# A nanobody against a Caulobacter MutT/nudix family protein

The target, a MutT/nudix family protein from Caulobacter: MTEEAQRPRVGCGAAILDAQGRLLLVKRVKAPEADHWGVPGGKLDWGEAARTCAEREIHEELGVRITAGRVLAVTDMVADDYHWVAITYAVESFEGEPLIQEAHALHEWGWFALDALPSPLTAATRDAVAALGAMLPLP

The starting nanobody, numbered sequentially along its chain: QLQLVESGGGLVQAGGSMRLSCAASGTISNYIMGWHRQAPGKQRELVAKIFSDLTDYDDSVKGRFTISRDNTKNTVYLQMNSLKVEDTAVYYCAAHSIARPDQEYWGQGTQVTVSS

Predicted structure:
Amino acid sequence: MTEEAQRPRVGCGAAILDAQGRLLLVKRVKAPEADHWGVPGGKLDWGEAARTCAEREIHEELGVRITAGRVLAVTDMVADDYHWVAITYAVESFEGEPLIQEAHALHEWGWFALDALPSPLTAATRDAVAALGAMLPLP
Amino acid sequence: QLQLVESGGGLVQAGGSMRLSCAASGTISNYIMGWHRQAPGKQRELVAKIFSDLTDYDDSVKGRFTISRDNTKNTVYLQMNSLKVEDTAVYYCAAHSIARPDQEYWGQGTQVTVSS
């Protein structure tokens, strides 16, 4: 087993809401969780802060500039053949219209009402949605 | 900075209905929007809140009050039916940021008076 096969990877993404309160989701092409709908984001680079990673990846994927806020969720994805930690941020604001930046990227995307989310969702997205819902109950 | 302006308050007889409006100066999608009320001599209490398509209510108003939003107008509403004298209070609109927990904004309030 190689040293790289035993290292955790970090994913960084964000829950972006439009003016109608719909969540921006992209359909994943690559494993893990291929063909799942998830919040946009990507892999943390060496020397990069997680917040910067979320902001950079979303801009690269969709041309949208977010202002990330607090962490909504940290999701552990542990199996025999992979170990990921996904960090999902709340978004204070964003600028720009989502547009696939590369034709060859082949991402599907859309805005979805929180009561009508597509299936299946990534684990990180399920955790982020649960965190958003938990903000509602009266004490 | 988000600014909130309430309107629609006034005098109503018990059993009547009234609709409050809260106009926001900007996009409200990243805020939990809520209505609070403060009766004379009492602490301010949460009445209803809405985030996206999710709503929640204090038990004292369930089935009588409905919170809703119009995203094209950045406006939140409180429809109050079957009003009781106990509903007499100043009603405040509030916005709480989901992204920055220390950010909250409040309107100036609108008086609702329910007479018997």

All structures and changes in binding described here are computed predictions, not laboratory measurements.

## F51L

In the binder's CDR2, F51 rests against target leucines L17, L114, L132 and L136. The F51L variant is predicted to bind far more strongly and becomes the template for subsequent changes. L51 touches only target L132 and L136, so the gain may reflect an easier fit for a smaller hydrophobic side chain.

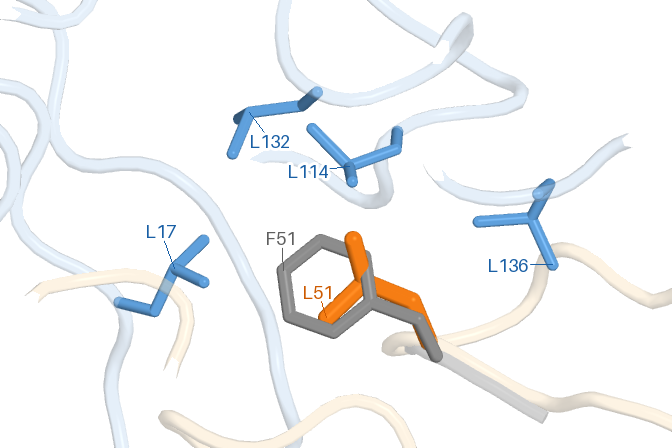
F51L, with the old side chain gray, the new one orange, and target L17, L114, L132 and L136 blue. Throughout, dashed lines are the polar contacts of just the one model drawn; the description keeps to bonds found in a majority of the models.

## S29G

S29 in CDR1 hydrogen-bonds to the backbone of target D18 and touches A19. With S29G, the modelled nanobody binds about as tightly as the template, which is retained. G29 makes a backbone hydrogen bond with target A19, and binder I98 reaches target L17, perhaps compensating for the missing hydroxyl.

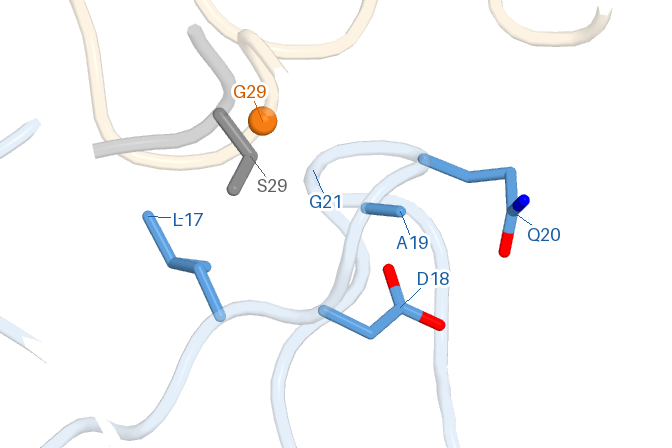
S29G beside target L17, D18 and A19.

## T55D

T55 in CDR2 only grazes target L136. T55D makes for an essentially unchanged binder in the prediction and is not kept. D55 is equally peripheral, which probably explains why its charge is tolerated.

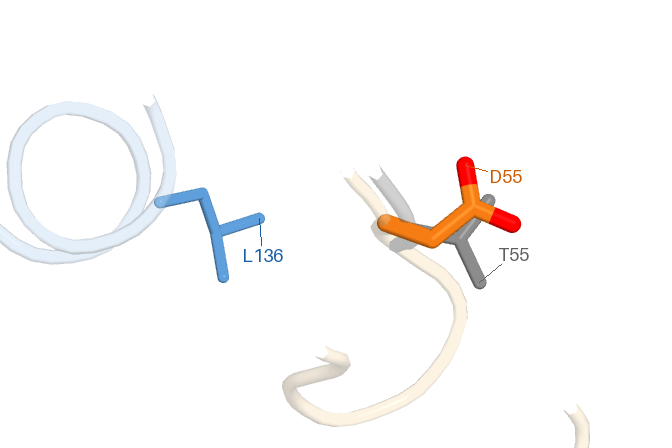
T55D near target L136.

## S52G

S52 in CDR2 hydrogen-bonds to the backbone of target G21 and lies against G21 and L114. The computed affinity with S52G roughly equals that of the template, which stays. G52 merely brushes target Q20 and G21, and binder D53 loses its bond to the target D115 backbone, suggesting that these contacts are dispensable.

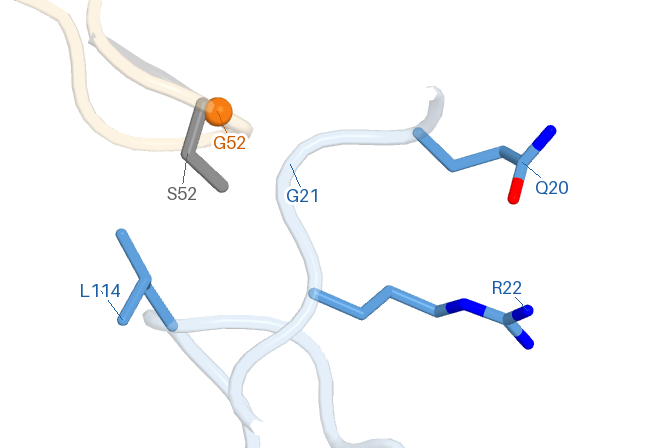
S52G with target Q20, G21 and L114.

## S29V/L54K/P101F

Binder S29 bonds to the target D18 backbone, L54 in CDR2 meets target L114 and L136, and P101 in CDR3 meets target R70. S29V/L54K/P101F is expected to weaken binding greatly and is discarded.

V29 touches target L17, D18 and A19 without the hydrogen bond. K54 and F101 keep their predecessors' partners, while binder A99 loses target V91. Placing lysine against leucines may be costly, but no change is tested alone.

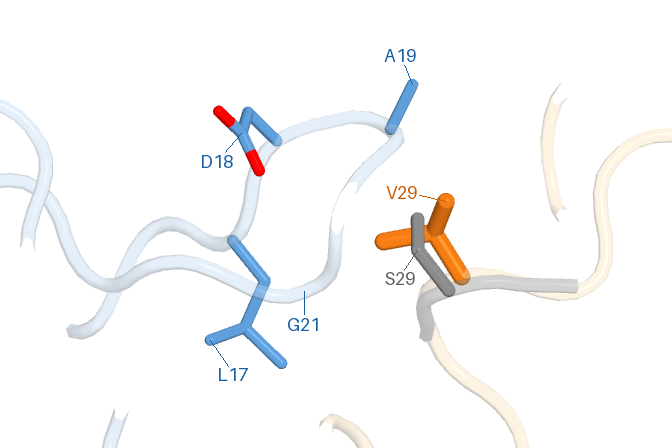
S29V beside target L17, D18 and A19.

## Y57M/R100G

Y57 in CDR2 skims target L138, and R100 in CDR3 forms a salt bridge with target E92. Y57M/R100G counts as a loss for predicted binding, and the template stands.

M57 has no stable contact, G100 gives up the bridge, and binder P101 leaves target R70. New hydrogen bonds from binder N30 and S97, and a salt bridge from binder D102 to target R70, apparently fail to compensate.

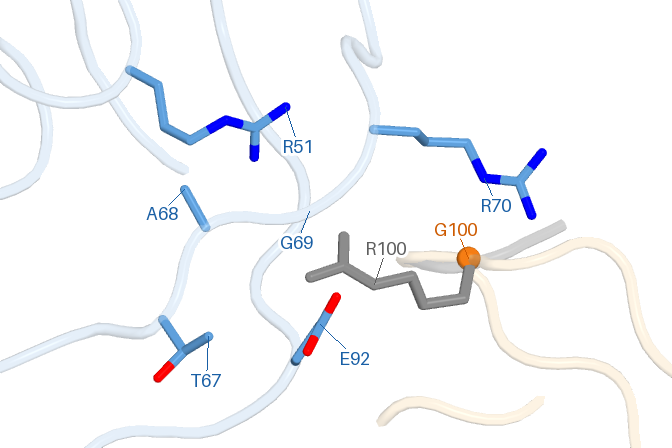
R100G with target R70 and E92.

## N30D/D53N/D56E

Three binder residues hydrogen-bond to the target backbone: N30 in CDR1 at E92, and, in CDR2, D53 at L114 and D115 and D56 at L138. The N30D/D53N/D56E variant is predicted to bind far less strongly and is dropped.

All these backbone bonds disappear. N53 instead bonds to target D115, and E56 touches target L136. D30 scarcely reaches target E92, whose like charge may repel it.

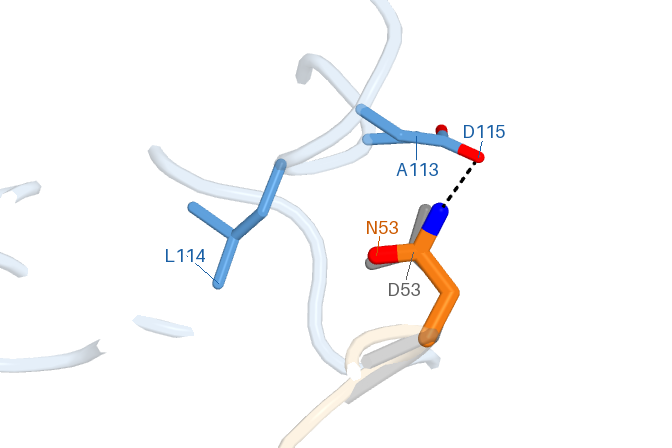
D53N beside target A113, L114 and D115.

## S29F/S52W

Binder S29 and S52 bond to the target backbone at D18 and G21, respectively. With S29F/S52W, the modelled nanobody binds much more loosely, so neither change is kept. No reliable bound arrangement emerges. Both sites tolerate glycine and may lack room for aromatic rings.

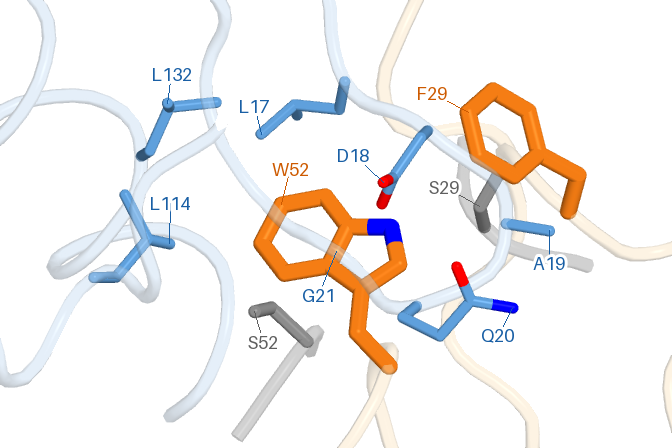
S29F and S52W with target D18, A19, G21 and L114.

## S52F/D53R/A99L

Binder S52 and D53 contact target G21, L114 and D115. A99 in CDR3 pairs its backbone with that of target R70 and nestles against A90, V91 and E92. S52F/D53R/A99L makes for a far worse predicted binder and is set aside. Its placement is too uncertain to assign contacts, though three larger side chains could crowd the interface.

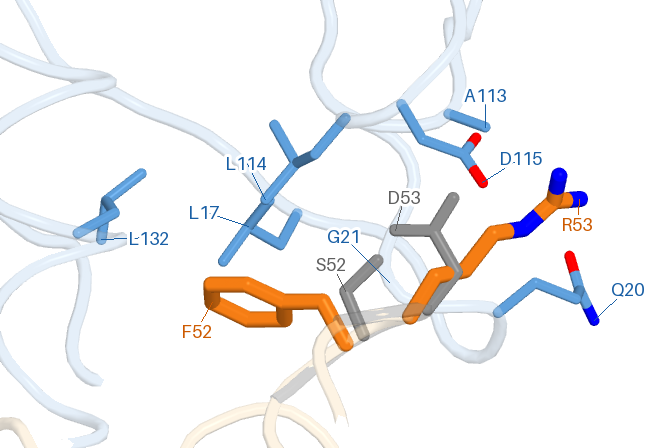
S52F and D53R with target G21, L114 and D115.

## S29Y/Y57W

Binder S29 bonds to the target D18 backbone, while Y57 lightly touches target L138. The computed affinity with S29Y/Y57W falls far below that of the template, which remains.

Y29 lies against target L17, D18 and A19 without the hydrogen bond, and W57 stays marginal. Binder N71 trades contact with target Q20 for a bond to the A19 backbone, and binder D56 loses target P137. Bulk at position 29 is again a plausible cause.

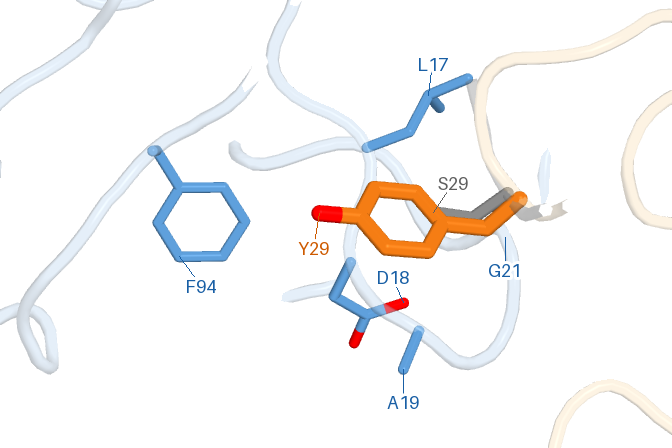
S29Y beside target L17, D18 and A19.

## T55V/I98L/A99D

Binder T55 grazes target L136. In CDR3, I98 touches target M135, and both I98 and A99 bond through their backbones to target R70. T55V/I98L/A99D is expected to weaken binding sharply and is not adopted. The complex cannot be modelled with confidence, but an aspartate at position 99 might be repelled by target E92.

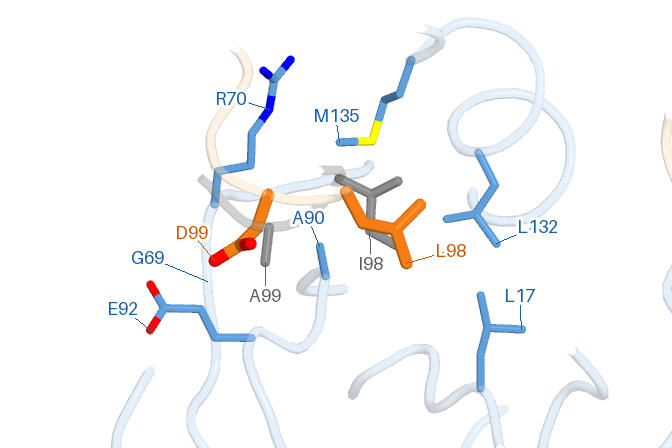
I98L and A99D with target R70, A90, E92 and M135.

## I32V/D53S

I32 in CDR1 touches target M135. Binder D53 bonds to the target backbone at L114 and D115, close to the negative charge of D115. I32V/D53S counts as a gain for predicted binding and becomes the template.

V32 retains target M135, and S53 hydrogen-bonds to target D115. Relief of repulsion may help, although neutral N53 belongs to a much weaker design and the share due to V32 is unknown.

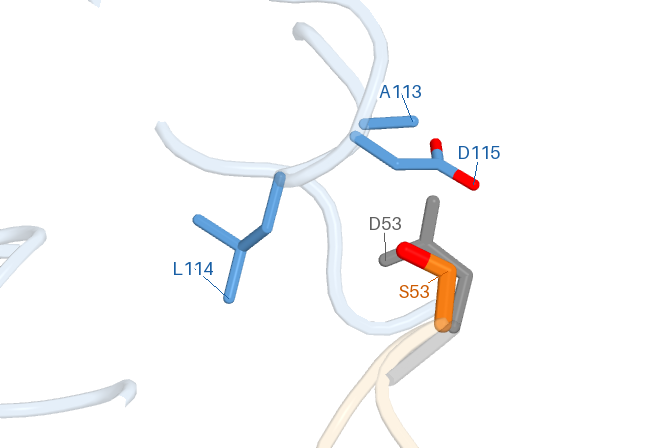
D53S beside target A113, L114 and D115.

## K49S/S53A/R100Q

K49 in CDR2 bonds to the backbone of target M135 and touches L136 and L138. Binder S53 bonds to target D115. Binder R100 bridges to target E92 and bonds to the A68 backbone, but lies near positively charged target R51. The K49S/S53A/R100Q variant is predicted to bind more strongly and becomes the template.

S49 bonds to the target L136 backbone, A53 rests on target D115, and Q100 hydrogen-bonds to target E92. Binder V32, L46 and I98 gain target L136, P137 and L132, respectively, while binder L51 loses target L136 and binder D56 loses its bond to target L138. Closer packing and reduced repulsion may both contribute.

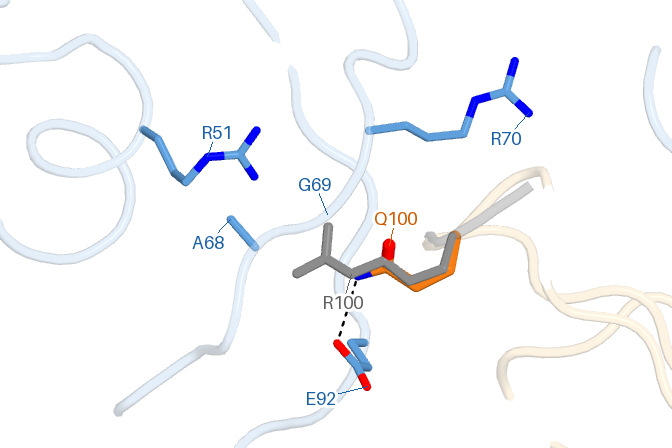
R100Q with target R51, A68, R70 and E92.

## D56F

Binder D56 now only brushes target L136 and P137. With D56F, the modelled nanobody binds much like the template, which is retained. The ring settles against both residues, but the added contact brings no evident benefit.

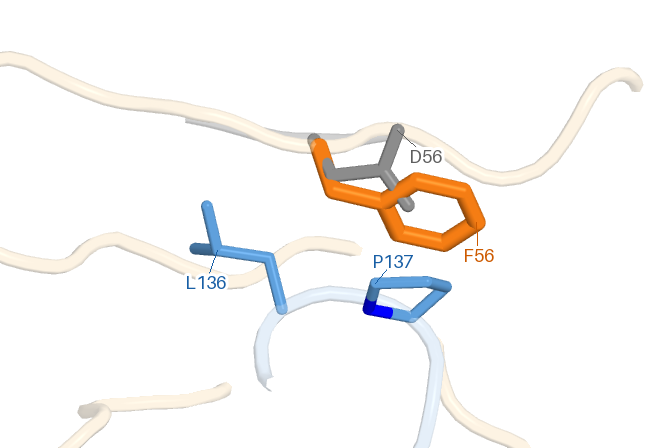
D56F beside target L136 and P137.

## L51M/H96Y/I98E

Binder L51 touches target L132. In CDR3, H96 meets target L138, and I98 meets target L132 and M135. L51M/H96Y/I98E makes for a much poorer predicted binder and is discarded. No dependable complex results. A charge against hydrophobic partners at position 98 is one possible cause.

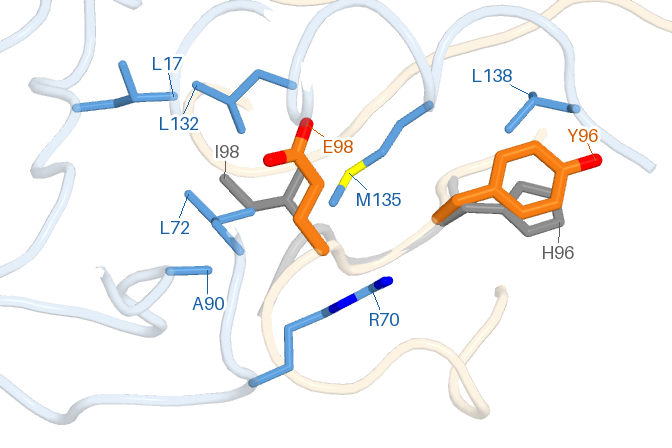
H96Y and I98E, superimposed on the template's pose, with target L132, M135 and L138.

## G34E

G34 in CDR1 has no consistent target contact. The computed affinity with G34E trails that of the template, so glycine stays. E34 also lacks a steady partner. Binder V32 and S49 lose target L136 while binder D56 gains target L138, suggesting an indirect disturbance.

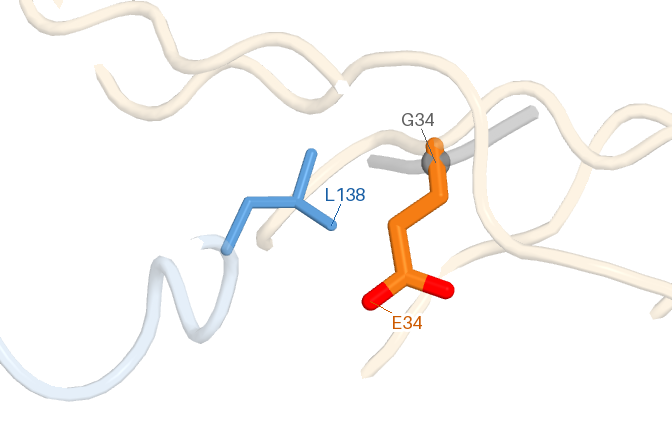
G34E with target L138.

## What the target wants from a binder

The best design carries I32V/K49S/F51L/D53A/R100Q. Its interface is confidently modelled, and it is predicted to bind far better than the starting nanobody.

Its sequence: QLQLVESGGGLVQAGGSMRLSCAASGTISNYVMGWHRQAPGKQRELVASILSALTDYDDSVKGRFTISRDNTKNTVYLQMNSLKVEDTAVYYCAAHSIAQPDQEYWGQGTQVTVSS

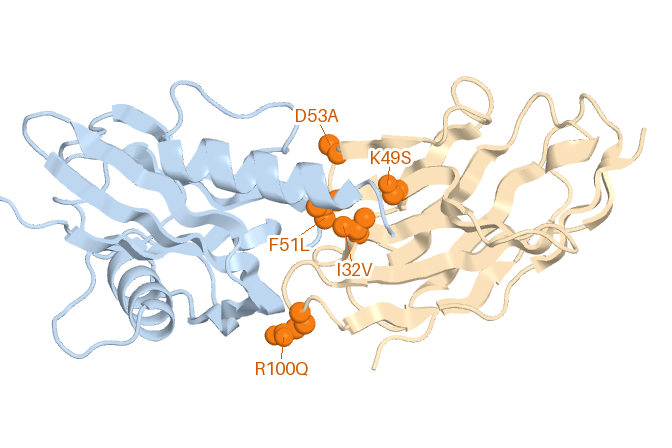
The final complex, with the target pale blue, the binder pale orange and side chains differing from the start as orange spheres.

The predictions favor moderately sized aliphatic side chains at binder positions 32, 46, 51, 54 and 98, facing the target's hydrophobic stretch from L132 to L138. Leucine at 51 is the only improvement shown in isolation. Binder S29, N30, S49, S52 and A99 add hydrogen bonds to the target backbone, although glycine serves about as well at 29 or 52.

On the less direct evidence of combined changes, the predictions also favor small, neutral residues at binder positions 49 and 53, and glutamine at 100 to engage target E92 without a positive charge. They disfavor designs with bulk at 29, 52 or 99, lysine at 54, or acidic residues at 30, 98 or 99. Glutamate at 34 is unfavorable on its own, whereas the single changes at 55 and 56 make little difference.